Editing a minibinder against a bacterial chemoreceptor zinc-binding domain

The starting design is an 87-residue minibinder that rests its third and fourth helices against a bacterial chemoreceptor zinc-binding domain-containing protein. A tail rich in aspartate and aromatic residues follows the fourth helix and also touches the target. All structures here are modelled, so every effect on binding is a prediction, not a measurement.

Target sequence: MNKEHILEHLRAAKSAHIKWVQKAKFLINGMDVKEDAIPVDSTECKFGQWFYAEGQVLNALSNNPIECMIKIEKLHFNLHDVYMNIFNIYFNKPKGGFFSRIFGQKTHIKDDEIDKAKEYYINLESISNELIEELNRLERRLMAVSEEKIKKLM

Starting design: SLEELVEEMSELYELIKKKGNPAVQEALQKLQEAFREGPQSDNAQDALKDLQDVIIASGDPEIQRQYMKFFDVFFDDDDDDFFYSLS

The binder's Gln52, Ile56, Tyr67, Met68 and Phe71 gather around target Phe26. Nearby, binder Asp53 and Asp72 form salt bridges with target Lys25 and Lys23, respectively. Each candidate makes two edits to the running best, which at first is this design.

The first candidate changes Gln64 to Ala and Asp72 to Asn, both in helix 4, and is expected to reduce affinity. Gln64 lies against target Met31, which alanine would struggle to reach, and asparagine lacks the charge to pair with target Lys23. Either loss could matter, but the candidate cannot be placed reliably, so its new contacts are unknown. Neither edit is kept.

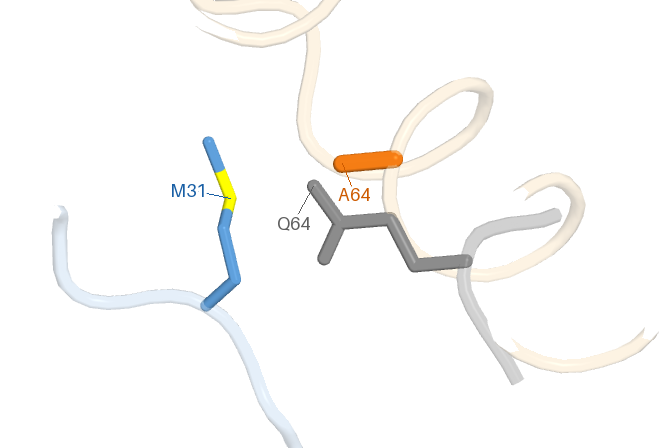
Gln64 to Ala beside target Met31, with the old side chain in gray, the new one in orange and the target in blue. Here and below, any dashes link polar atoms that lie close in one sampled model; a bond that most other predictions lack is treated as absent in the text.

With Phe71 to Arg in helix 4 and Asp76 to Asn in the tail, the modelled interaction gets much weaker. Phe71 nestles among target Lys19, Gln22, Lys23 and Phe26, while Asp76 has no lasting partner. No trustworthy pose emerges, though a positive charge between two lysines is a likely problem. The start remains the running best.

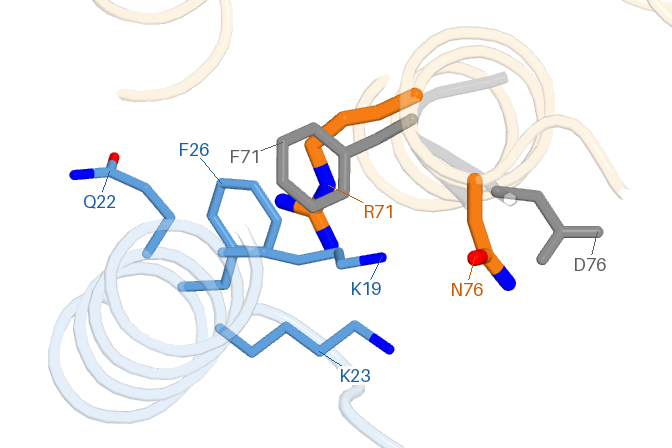
Phe71 to Arg and Asp76 to Asn, overlaid on the earlier pose, with target Lys19, Gln22, Lys23 and Phe26.

Changing Tyr67 to Leu in helix 4 and Asp80 to Asn in the tail is predicted to diminish binding sharply, and the pair is dropped. It removes an aromatic ring from beside target Phe26 and a negative charge from beside target Ser15. The resulting placement is too uncertain to show which matters more.

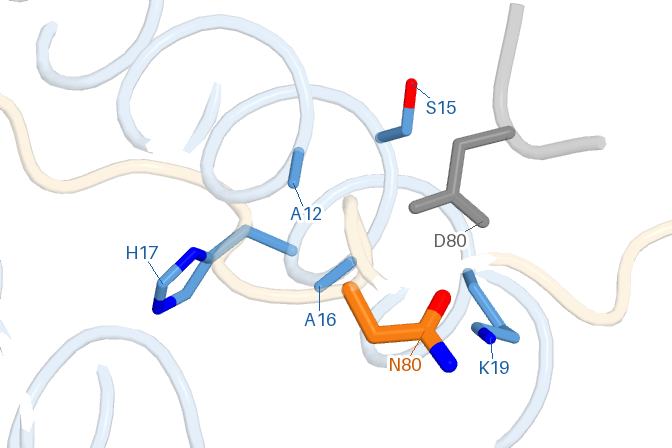
Asp80 to Asn, superimposed on the earlier pose, near target Ser15, Ala16, His17 and Lys19.

Gln52 to Tyr in helix 3, together with Arg65 to Leu in helix 4, is far inferior by the score. Gln52 hydrogen-bonds to target Gln22 and touches target Phe26, whereas Arg65 makes no consistent contact. Tyrosine may be too bulky for that spot, although there is no dependable pose to confirm it. Both edits are discarded.

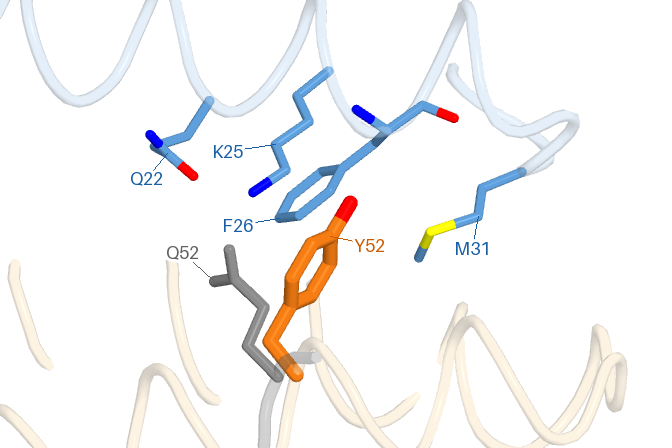
Gln52 to Tyr, laid over the earlier pose, with target Gln22, Lys25, Phe26 and Met31.

Next come Met68 to Pro and Phe71 to Tyr, which are expected to reduce affinity greatly. Met68 reaches from helix 4 to target Phe26, Met31 and Asp32. Proline could distort that helix, and tyrosine adds a hydroxyl where Phe71 is closely surrounded. The model settles on no clear arrangement, and the running best stands.

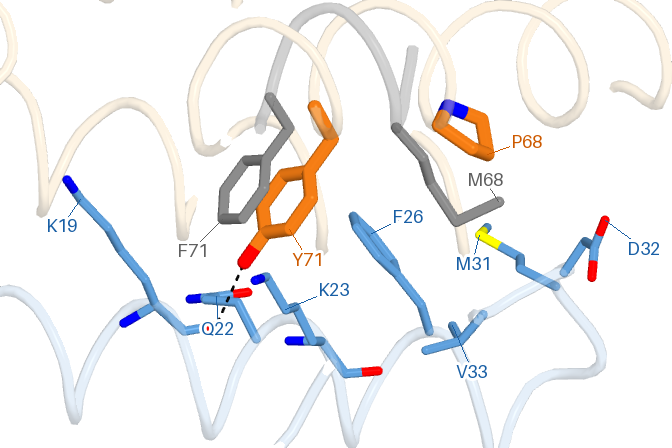
Met68 to Pro and Phe71 to Tyr, with target residues including Lys19, Lys23, Phe26 and Met31.

When Asp53 goes to Ser in helix 3 and Phe75 to Asp in helix 4, the modelled interaction gets far weaker. Serine cannot keep the salt bridge to target Lys25. Phe75 leans on target Lys19 and also hydrogen-bonds to it through the backbone. An acid might seem a good partner for lysine, but a ring may better suit its long hydrocarbon stem. The new pose is unresolved, and the candidate is set aside.

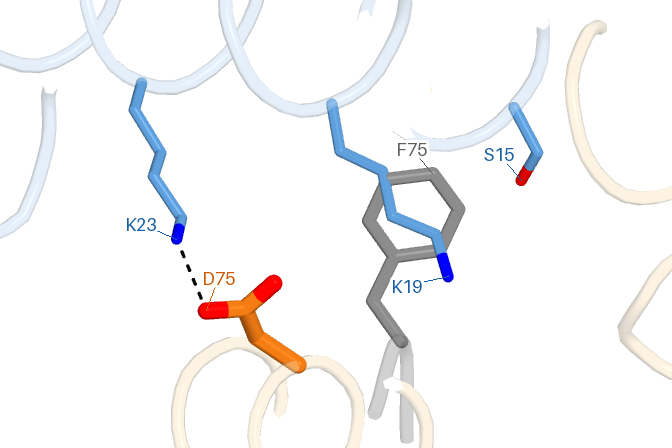
Phe75 to Asp, with target Ser15, Lys19 and Lys23.

Gln52 to Asn in helix 3 and Asp78 to Val in the tail are predicted to boost binding substantially. The shorter amide retains the hydrogen bond to target Gln22 and the contact with target Phe26. Where Asp78 has no regular partner, valine settles against target Ser15 and Ala16, small residues that suit a compact nonpolar group.

The binder also shifts. Its Gln45 gains a hydrogen bond to target Ser15, its Lys49 meets target Ile18, and its Asp79 pairs with target Lys46. In exchange, binder Ile56, Met68 and Asp72 lose their links to target Met31, Asp32 and Lys23, respectively. Neither edit can be credited alone, and both enter the running best.

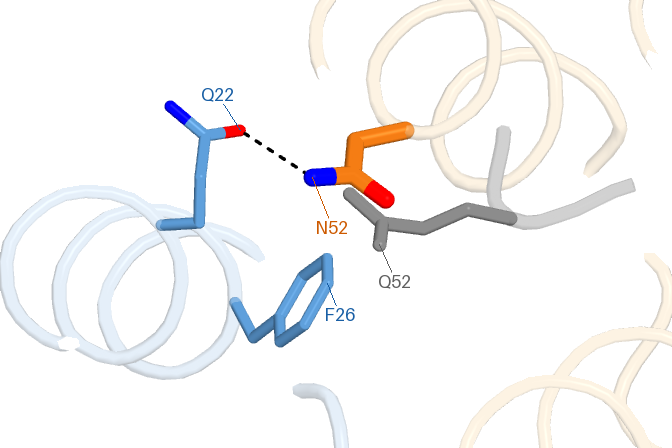
Gln52 to Asn beside target Gln22 and Phe26.

Asp42 to Gln in helix 3 and Asp79 to Glu in the tail leave predicted binding about the same. Glutamate preserves the salt bridge to target Lys46, while glutamine gives up one to target Lys14. That second bridge may contribute little, unless the edits offset each other. Neither is adopted.

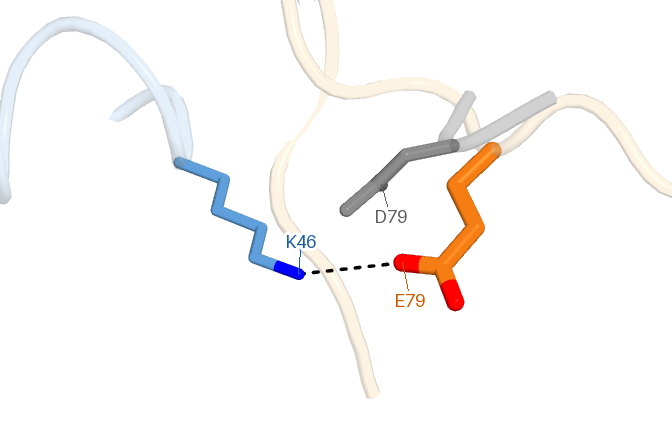
Asp79 to Glu next to target Lys46.

A candidate carrying Met68 to Phe and Phe71 to Gln is markedly inferior by the score and goes no further. Both original side chains touch target Phe26, and their replacements cannot be located with confidence. Glutamine probably sacrifices the broad nonpolar face at position 71, and a rigid ring at 68 may crowd target Phe26 and Met31.

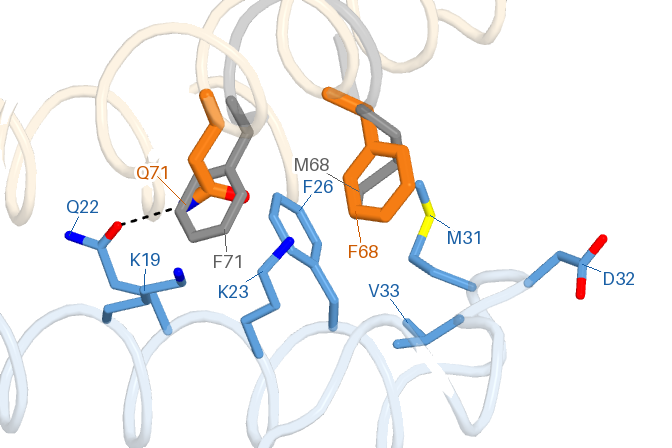
Met68 to Phe and Phe71 to Gln, with target residues including Gln22, Lys23, Phe26 and Met31.

Asp72 to Lys with Asp80 to Trp is expected to reduce affinity considerably. Asp72 only grazes target Lys34, and the lysine finds no steady partner. Asp80 by now forms a salt bridge with target Lys19 and rests on target Trp20, whereas the tryptophan lies against target Lys46. The pose moves, taking binder Gln45 and Val78 off target Ser15, and Val78 off target Ala16 too. A small acid may help position the tail, and both aspartates stay.

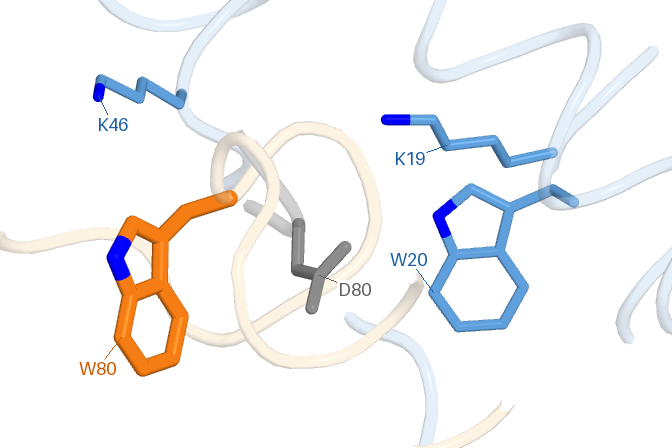
Asp80 to Trp, with target Lys19, Trp20 and Lys46.

After Tyr67 to His and Met68 to Leu in helix 4, the modelled interaction gets stronger. Histidine still meets target Phe26, and leucine still covers target Phe26 and Met31. In the tail, binder Phe82 gains a contact with target Ala13. The fit may be neater, but the unchanged partners at the edited sites do not explain the gain. Both edits carry forward.

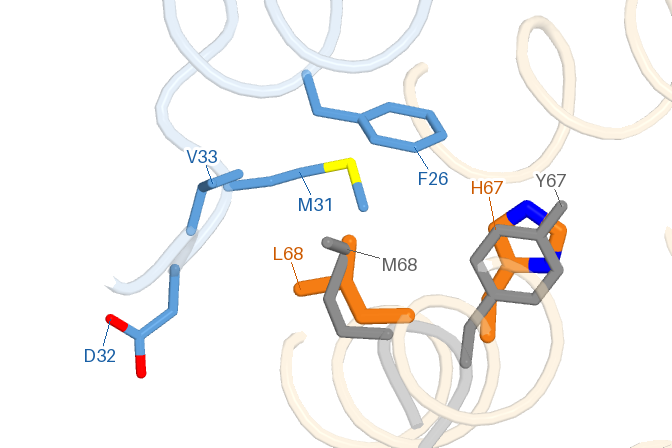
Tyr67 to His and Met68 to Leu, with target Phe26, Met31, Asp32 and Val33.

Two tail edits, Phe82 to Gln and Phe83 to Glu, are predicted to diminish binding severely. In the running best, Phe82 contacts target His9, Ala12, Ala13, Lys46 and Phe47, while Phe83 sits among target Ala16, His17, Trp20, Leu79, His80 and Tyr83. Neither polar replacement holds on, suggesting that these ring-rich surfaces need large hydrophobic partners. As the binder shifts, its Tyr84 reaches target Lys46, but its Val78 contacts and Asp79 salt bridge disappear. The phenylalanines are retained.

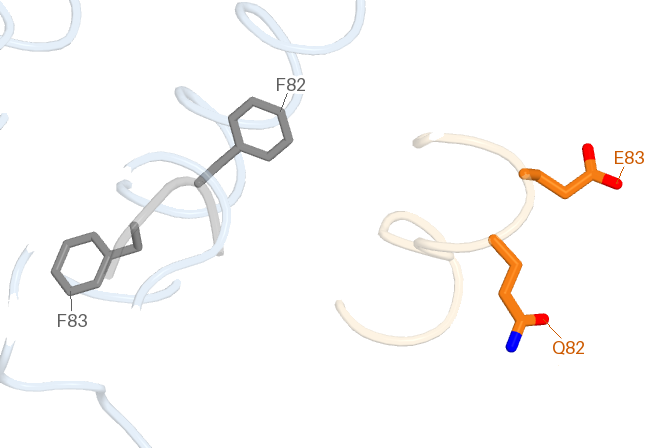
Phe82 to Gln and Phe83 to Glu, with the old binder overlaid on the new pose.

Gln45 to Leu in helix 3 and Leu86 to Pro near the tail's end are expected to enhance affinity. Position 45 trades a hydrogen bond to target Ser15 for contact with target Ile18, a natural match for leucine. Position 86 moves from target Thr43 and Glu44 to target Ala37, where proline's stiffness may steady the tail. The pair joins the running best.

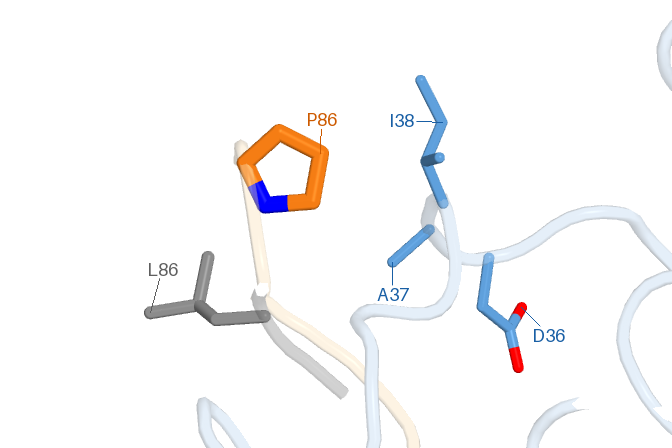
Leu86 to Pro near target Asp36, Ala37 and Ile38, with the old binder superimposed on the new pose.

His67 to Ile and Phe75 to Asn, both in helix 4, make the modelled interaction much weaker. Isoleucine keeps the contact with target Phe26, but asparagine scarcely reaches target Lys19. Binder Phe74 picks up that lysine and binder Leu45 meets target Ser15, yet binder Val78 leaves its patch and binder Asp80 loses a hydrogen bond to target Trp20. Removing Phe75 may unsettle the tail, though isoleucine could share the blame. The running best is unchanged.

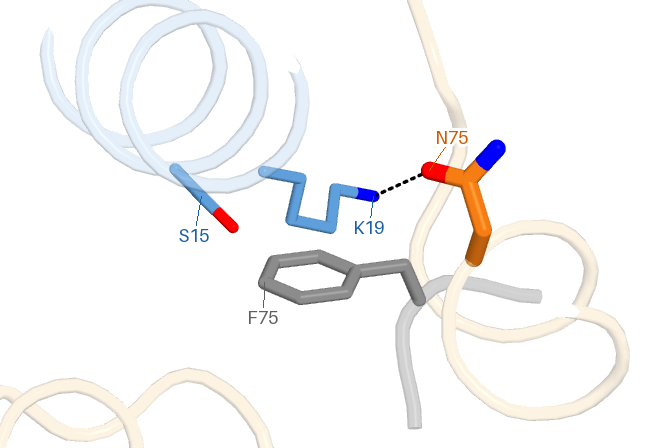
Phe75 to Asn beside target Ser15 and Lys19.

With Asp53 to Tyr in helix 3 and Phe82 to Tyr in the tail, expected affinity holds roughly level. Tyr53 merely brushes target Lys25, losing the salt bridge. In the current running best, Phe82 has moved to target His17, Trp20, Leu79 and His80, with a backbone hydrogen bond to target Val40. Tyrosine instead hydrogen-bonds to target His9 and lies against target Ala12, Ala13, Lys46 and Phe47. Binder Tyr84 adds a hydrogen bond to target Glu35, and binder Pro86 meets target Cys45 and Lys46. Gains and losses may cancel, and the edits are not kept.

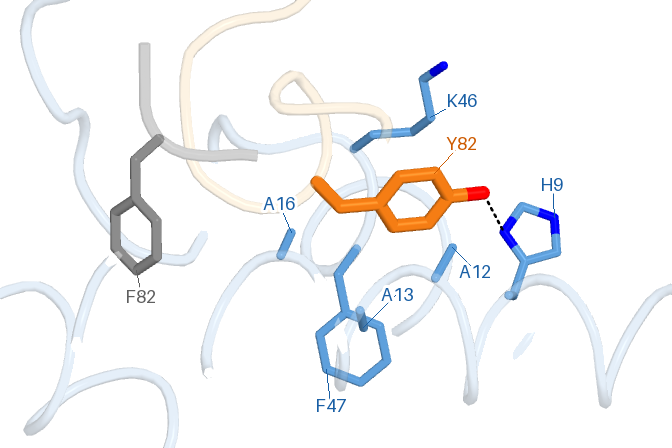
Phe82 to Tyr near target His9, Ala12, Ala13, Lys46 and Phe47, with the old binder laid over the new pose.

The best design overall combines Gln45 to Leu, Gln52 to Asn, Tyr67 to His, Met68 to Leu, Asp78 to Val and Leu86 to Pro. It is far superior to the start by the score, and its interface is modelled with confidence.

Final design: SLEELVEEMSELYELIKKKGNPAVQEALQKLQEAFREGPQSDNALDALKDLNDVIIASGDPEIQRQHLKFFDVFFDDVDDDFFYSPS

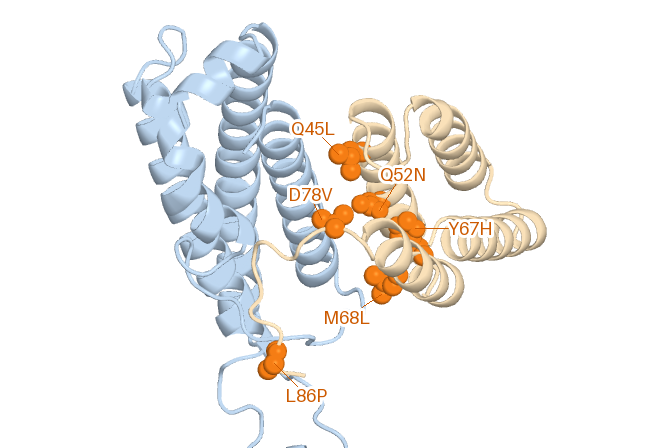
The final complex, with the target in pale blue, the binder in pale orange and side chains that differ from the start as orange spheres.

The predictions favor a binder that surrounds target Phe26 and lays its tail across the surface near target Trp20, although paired edits make each position's role an inference. On the binder's helices, that means phenylalanine at 71 and 75 against target Lys19, a ring such as histidine at 67, leucine at 68 and a short amide at 52 for target Gln22. Leucine at 45 suits target Ile18.

In the tail, they favor valine at 78 for target Ser15 and Ala16, an acid at 79 for target Lys46, aspartate at 80, aromatic rings at 82 and 83, and proline at 86. The salt bridges from binder positions 42 and 53 appear more negotiable. The changes to avoid are charged or polar replacements for the phenylalanines at 71 and 75, loss of the rings at 82 and 83, bulky residues at 52 or 80, and proline within helix 4.